Antibody Fv variants against muconolactone Delta-isomerase

The binder covers a mostly helical surface of muconolactone Delta-isomerase from Actinomycetes, where alanines lie among charged, polar and larger nonpolar side chains. All structures and binding outcomes here are computed, and none has been measured.

Target sequence: MEFLVRTENLLPPETSDETRERLRAAERERAQQLRAAGTLKRLWRVPGRNATVGLYEAEDPAVLHEALTSLPMWKWMDVRVEALATHPQER

Starting Fv: VH: QVELVQSGAEVKKPGESLKISCKGSGYEFLIGSIGWVRQAPGKGLEWMGIILVALDEARYSPSFQGQVTISADKSISTAYLQWSSLKASDTAMYYCATFEWRTQSLQYWGQGTLVTVSS VL: DIALTQPASVSGSPGQSITISCTGTSSDTGVLDYASWYQQHPGKAPKLMIYDVSERPSGVSNRFSGSKSGNTASLTISGLQAEDEADYYCSSSELFEGATVFGGGTKLTVL

The predicted pose of the binder on its target:
């Protein structure tokens, strides 16, 4: 199943530049693992917002939840998920 | 409910090779990271290194770099720790454990593999 | 090179509270931002008791609590019981490398 995952980053603005970069690097590292596993397929930046859209592939919502909660920045993420089905025109 | 099942105890002589295994399961193994921890008799825990399974990438503690090989076989959900030439000082209990990136902790542990190296 | 220092042993009587310390050798206080604690009974694999400084995994008694001040993490066991007699290890990790460092371990004796 494919999922469209919308994420807003709520990391406190007073977070030091050093802490922010450590978290970003850890997030990139974990995302690379999820890409190699085929779980994370694509990411987009939303212009004008501290927000991301991701295309995920997982067997079911529980597997997707495990992948999302494994992200280092999980506790500061406001996450919305849309499950996607194959459109007939894409078959 | 992650389970890690390690291969049985080994008795070896110095200079012999050895490969011990740590079997996990399913999708959790594929996206997982498996660490290896040594405990010499009567001593504390020592970090050896980790395999990032999806990337097929091993990383080593400086003390163990070049001393062991860490690997995985995704098709059978198994991680490995390997020596090309054992020393008596390799006598220890060896644990595998899942490394959780969110918590930076070793959450699920195998039962351990006792390796005894003696002449 | 990061090292974690623990006392070699601590002891307490049933019902008391005890605290085990874990001090980093680096002046970087961020070393222990992800401190974890493991309990190991003789002949058994270690068990994760505390992660993320103060969080308990499911199934771990609330008698176990963790804290951090500066470059020192602490594990506190309240209402000490005989089954708490074990070795306790702190650990720290580098987020970017998946690398872990263990303290030397503390033997807890329940008298």
């Amino acid at each position: 199943m494919e999922f469209l995952v919308r994420t807003e980053n709520l990391l406190p603005p007073e977070t030091s530049d050093e802490t922010r970069e450590r978290l970003r690097a850890a997030e990139r590292e974990r995302a690379q693992q999820l890409r190699a596993a085929g779980t994370l397929k694509r990411l987009w930046r939303v212009p004008g917002r501290n927000a991301t859209v991701g295309l995920y592939e997982a067997e079911d919502p529980a597997v997707l939840h495990e992948a999302l909660t494994s992200l280092p920045m999980w506790k500061w993420m406001d996450v919305r998920v849309e499950a996607l089905a194959t459109h007939p025109q894409e078959r | 409910q992650v389970e890690l099942v390690q291969s049985g105890a080994e008795v070896k002589k110095p200079g012999e090779s050895l490969k011990i295994s740590c079997k996990g399961s399913g999708y959790e193994f594929l996206i997982g990271s498996i660490g290896w921890v040594r405990q010499a008799p009567g001593k504390g825990l020592e970090w050896m290194g980790i395999i990032l399974v999806a990337l097929d990438e091993a990383r080593y503690s400086p003390s163990f770099q070049g001393q062991v090989t860490i690997s995985a076989d995704k098709s059978i959900s198994t991680a490995y720790l390997q020596w090309s030439s054992l020393k008596a000082s390799d006598t220890a209990m060896y644990y595998c454990a899942t490394f959780e990136w969110r918590t930076q902790s070793l959450q699920y542990w195998g039962q351990g593999t006792l390796v005894t190296v003696s002449s | 090179d990061i090292a974690l220092t623990q006392p070699a042993s601590v002891s307490g009587s049933p019902g008391q509270s005890i605290t085990i310390s874990c001090t980093g050798t680096s002046s970087d206080t961020g070393v222990l931002d992800y401190a974890s604690w493991y309990q190991q009974h003789p002949g058994k694999a270690p068990k994760l008791m505390i992660y993320d400084v103060s969080e308990r995994p499911s199934g771990v008694s609330n008698r176990f609590s963790g804290s951090k001040s500066g470059n020192t993490a602490s594990l506190t066991i309240s209402g000490l019981q005989a089954e708490d007699e074990a070795d306790y290890y702190c650990s720290s990790s580098e987020l970017f490398e998946g690398a872990t460092v263990f303290g030397g371990g503390t033997k807890l004796t329940v008298l």

Binder residues are marked HC (heavy chain) or LC (light chain), and unmarked residues are the target's. Numbering is sequential along each chain. Each round is compared with the parent sequence, the best design so far.

Round 1 changes HC L to F at position 55 and HC R to L at position 59. The leucine rests on Q33 and A36, and the arginine forms a salt bridge with E29. The variant is a far poorer predicted binder and cannot be placed reliably. Lost charge pairing or the ring's bulk could be responsible.

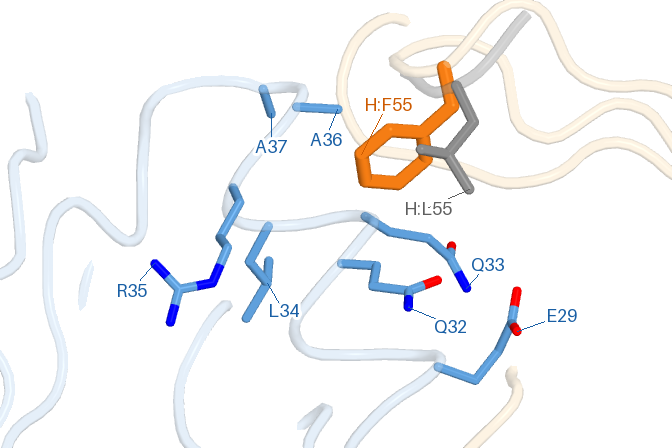
HC L to F at position 55, overlaid on the parent pose near Q33 and A36, with the old side chain gray, the new orange and target residues blue. The close-ups each come from a single predicted structure, whose polar contacts are dashed; the text follows the consensus of the predictions, so the two can differ.

Round 2 pairs HC S to D at position 33 with LC L to W at position 95. The serine hydrogen-bonds to Q33, and the leucine touches A26. The pair is predicted to be neutral. Aspartate makes a salt bridge with R30 and tryptophan lies against R22, apparently an even trade of contacts.

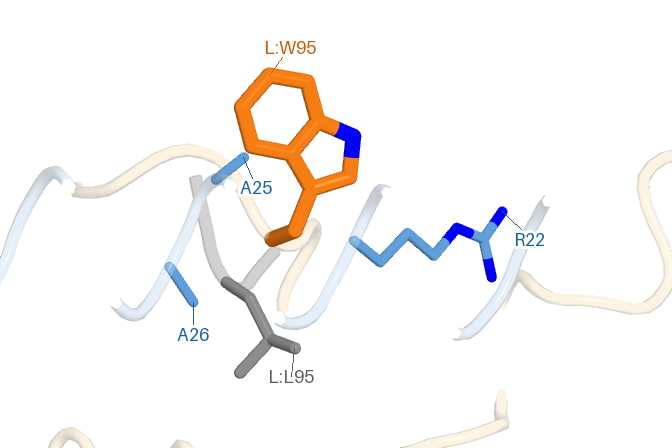
LC L to W at position 95, near R22, A25 and A26.

In round 3, the HC replacements are Y to F at position 27 and A to M at position 54. The tyrosine hydrogen-bonds to T39 and touches V63, while the alanine sits against Q33, A36 and A37. Together they are predicted to be strongly deleterious. No dependable pose emerges, but methionine may crowd the helix, and phenylalanine lacks the hydrogen-bonding hydroxyl.

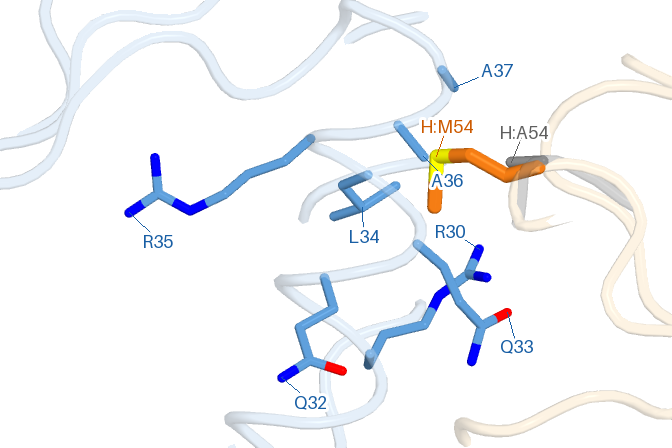
HC A to M at position 54, overlaid on the parent pose near Q33, A36 and A37.

Round 4 makes HC E to N at position 28 and HC W to T at position 101. The glutamate lies near the similarly charged E66; the tryptophan covers E29, R30 and Q33, hydrogen-bonding to the last. Predicted binding is about unchanged. Asparagine only grazes V63 and E66, and threonine hydrogen-bonds to the S70 backbone. That bond and reduced repulsion may offset the lost packing.

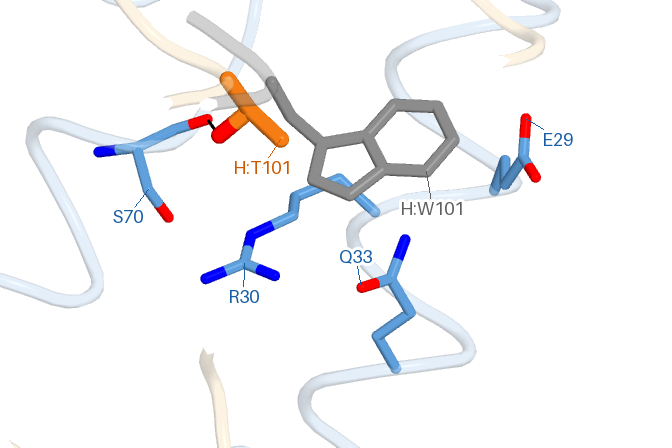
HC W to T at position 101, with E29, R30, Q33 and S70.

Round 5 tries HC L to F at position 30 and HC A to I at position 54. Both original residues touch A37, and the alanine also meets Q33 and A36. The result is a much poorer predicted binder, with no trustworthy pose. There may be too little room for larger side chains beside A37.

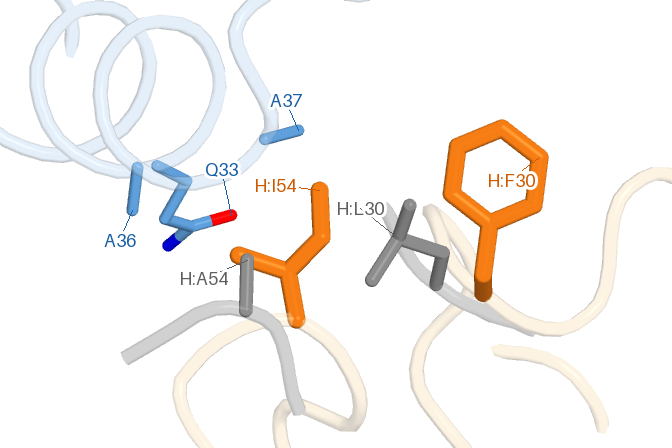
HC A to I at position 54 and L to F at position 30, near Q33, A36 and A37.

Round 6 combines HC E to H at position 28 with HC R to Y at position 102. The glutamate neighbors E66, while the arginine hydrogen-bonds to the T69 backbone and leans on S70 and W74. The combination is predicted to be neutral. Histidine contacts V63 and E66, and tyrosine contacts T69, W74 and K75. Lost hydrogen bonds, including that from HC S33 to Q33, may cancel these gains.

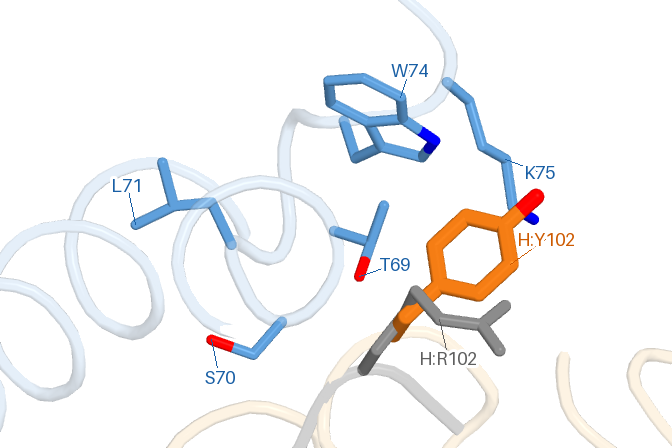
HC R to Y at position 102, with T69, W74 and K75.

Round 7 introduces HC A to Y at position 54 and LC F to I at position 96. The alanine faces Q33, A36 and A37, and the phenylalanine touches A25. This is a poorer predicted binder whose placement is uncertain. Crowding at HC position 54 would fit all three larger residues tried there, although none is tested alone.

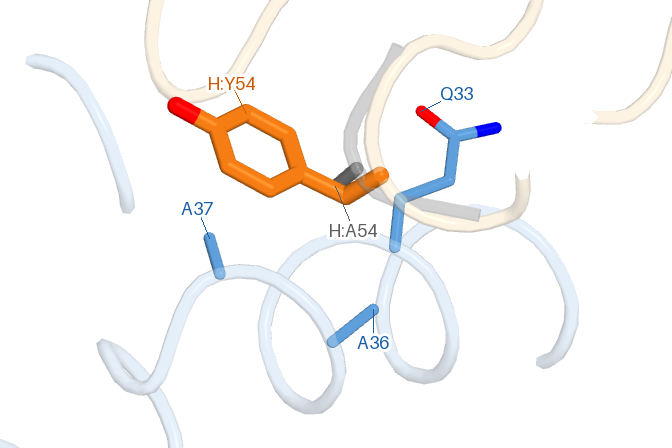
HC A to Y at position 54, beside Q33, A36 and A37.

Round 8 changes HC W to Y at position 101 and LC F to D at position 96. The tryptophan spans E29, R30 and Q33, and the phenylalanine meets A25. The replacements are predicted to make little difference. Tyrosine keeps the packing against R30 and Q33 and the Q33 hydrogen bond, which probably preserves much of tryptophan's role. Aspartate only brushes E29.

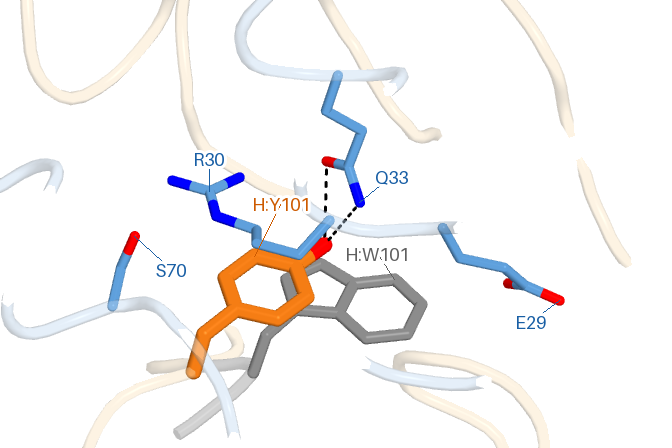
HC W to Y at position 101, with E29, R30 and Q33.

In round 9, the HC receives Y to N at position 27 and I to S at position 31. The tyrosine contacts T39 and V63; the isoleucine rests on L34 and makes a backbone hydrogen bond with R30. The pair is predicted to be deleterious and yields no reliable pose. Smaller polar residues plausibly give up useful nonpolar contact.

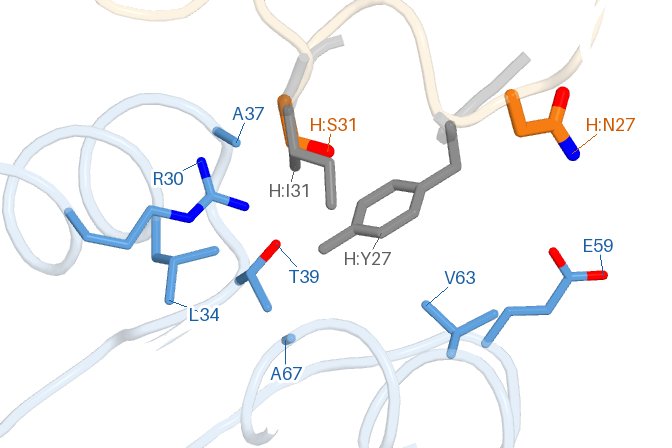
HC I to S at position 31 and Y to N at position 27, with R30, L34, T39 and V63.

Round 10 joins HC L to I at position 55 with LC L to W at position 95. The first leucine touches Q33 and A36, the second A26. The variant is neither a better nor a poorer predicted binder. Isoleucine skims Q32, Q33 and A36, and tryptophan finds no lasting contact, suggesting that neither leucine contributes much.

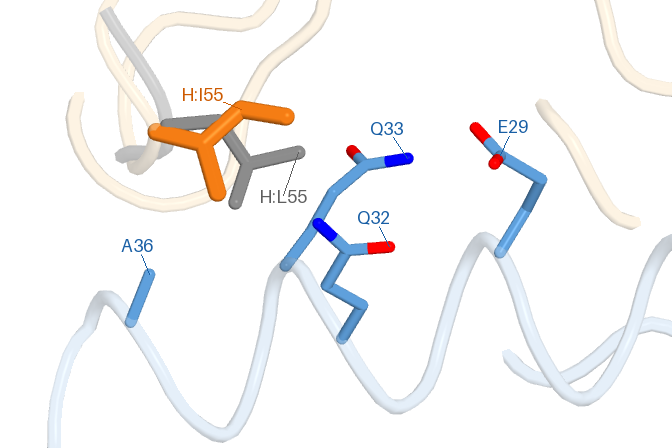
HC L to I at position 55, near Q32, Q33 and A36.

Round 11 makes HC L to K at position 55 and HC R to Y at position 102. The leucine lies on Q33 and A36, and the arginine engages T69, S70 and W74. The variant is a better predicted binder and becomes the parent sequence. Lysine forms a salt bridge with E29, hydrogen-bonds to Q32 and touches Q33. Tyrosine lies against S70, L71, P72, W74 and K75, with a backbone-to-backbone hydrogen bond to S70. Meanwhile, LC D33 loses its R22 salt bridge and LC L95 leaves A26. Since the same tyrosine belongs to a neutral pair in round 6, the lysine's polar bonds may matter, alone or together with the ring.

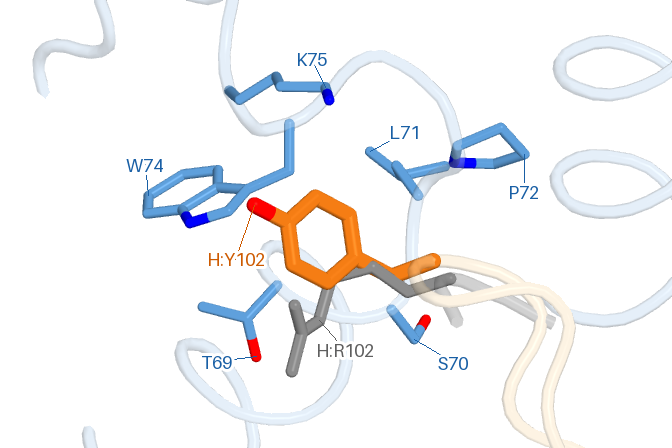
HC R to Y at position 102, with S70, L71, P72, W74 and K75.

Round 12 tries HC E to N at position 100 and LC F to P at position 96. The glutamate has no stable target contact, and the phenylalanine touches A25. The replacements are predicted to be strongly beneficial, and both enter the parent sequence. Proline meets A25 and E29, while asparagine also lacks a steady partner. Elsewhere, HC E28 gains V63 and a backbone hydrogen bond with E66, HC I31 reaches A67, and HC Y27 leaves T39 and V63. The direct contacts hardly explain so large a gain. Proline may stiffen its loop, or removing a negative charge may help the neighboring loops settle.

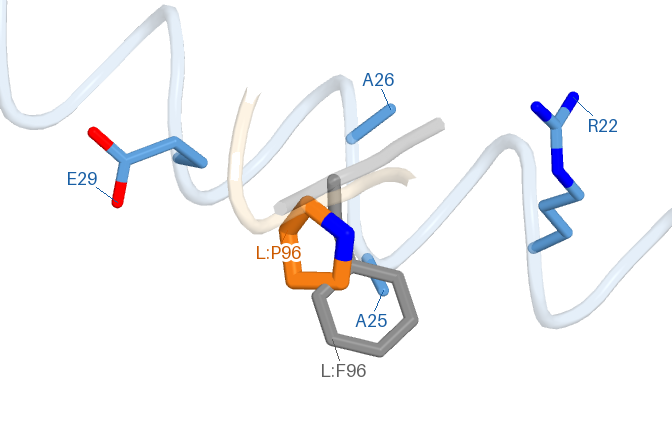
LC F to P at position 96, beside A25 and E29.

Round 13 changes HC K to L at position 55 and HC Y to R at position 102. The lysine engages E29, Q32 and Q33, and the tyrosine S70, W74 and K75. This reversal gives a far poorer predicted binder. Leucine returns to Q33 and A36, while arginine hydrogen-bonds to the T69 backbone and touches L71, P72 and W74. Losing the lysine's polar bonds probably contributes, though the two effects are not separated.

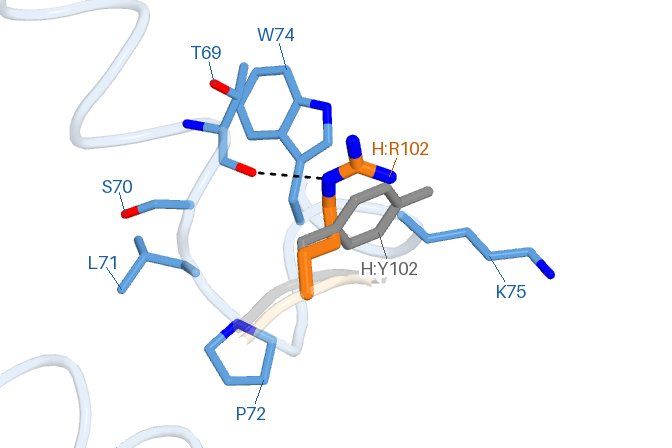
HC Y to R at position 102, with T69, L71, P72 and W74.

Round 14 pairs HC L to R at position 52 with LC S to N at position 93. The leucine lightly touches E29 and Q33, and the serine has a backbone hydrogen bond with R22. The pair is predicted to be highly deleterious. Without a credible pose the cause is unclear; arginine may crowd the interface, or asparagine may disturb its loop.

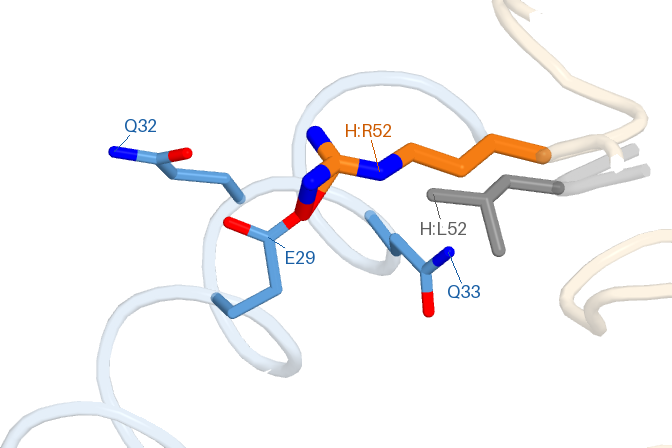
HC L to R at position 52, near E29, Q32 and Q33.

Round 15 combines HC Y to R at position 102 with LC P to S at position 96. The tyrosine rests on S70, W74 and K75, and the proline on A25 and E29. A poorer predicted binder results. Arginine hydrogen-bonds to the T69 and S70 backbones and keeps W74 but misses K75, while serine retains only A25. The lost K75 and E29 contacts, or a looser loop, may account for the decline.

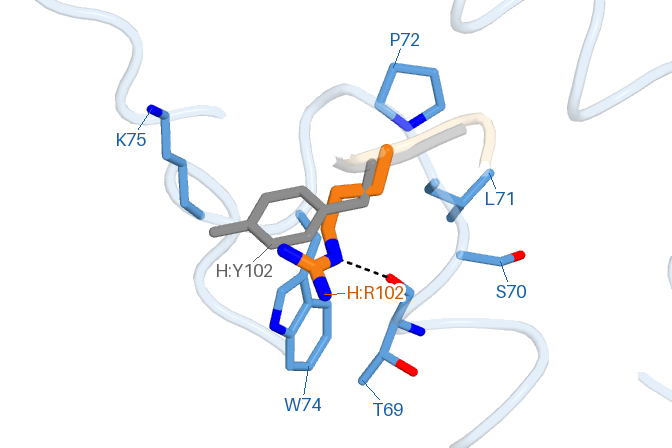
HC Y to R at position 102, with T69, S70, W74 and K75.

The best design overall comes from round 12 and carries HC K55, HC N100, HC Y102 and LC P96. It is a far better predicted binder than the start, with a confidently modelled interface.

Its sequence: VH: QVELVQSGAEVKKPGESLKISCKGSGYEFLIGSIGWVRQAPGKGLEWMGIILVAKDEARYSPSFQGQVTISADKSISTAYLQWSSLKASDTAMYYCATFNWYTQSLQYWGQGTLVTVSS VL: DIALTQPASVSGSPGQSITISCTGTSSDTGVLDYASWYQQHPGKAPKLMIYDVSERPSGVSNRFSGSKSGNTASLTISGLQAEDEADYYCSSSELPEGATVFGGGTKLTVL

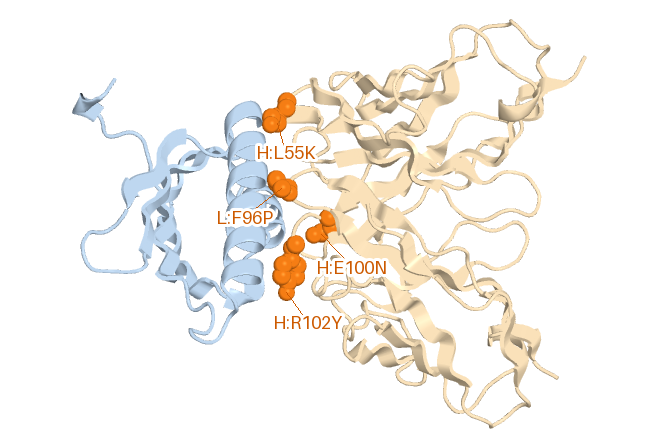
The whole complex, with the target pale blue, the binder pale orange and side chains that differ from the start as orange spheres.

Against this target, the predictions favor positive side chains at HC positions 55 and 59 to pair with E29, together with tyrosine at HC position 102 against S70, W74 and K75. They also favor HC N100 with LC P96, although that evidence applies only to the pair. Aliphatic HC L30 and HC I31 cover A37 and L34, and HC W101 covers R30 and Q33 at a position that appears to tolerate smaller residues. HC Q104 and LC S93 hydrogen-bond to R22, and LC D52 pairs with K75.

The predictions favor keeping HC position 54 small against A36 and A37. With the caution that every replacement is tested alongside another, they argue against phenylalanine at HC positions 30 and 55, arginine at HC position 52, serine at HC position 31, and removing either positive charge that faces E29.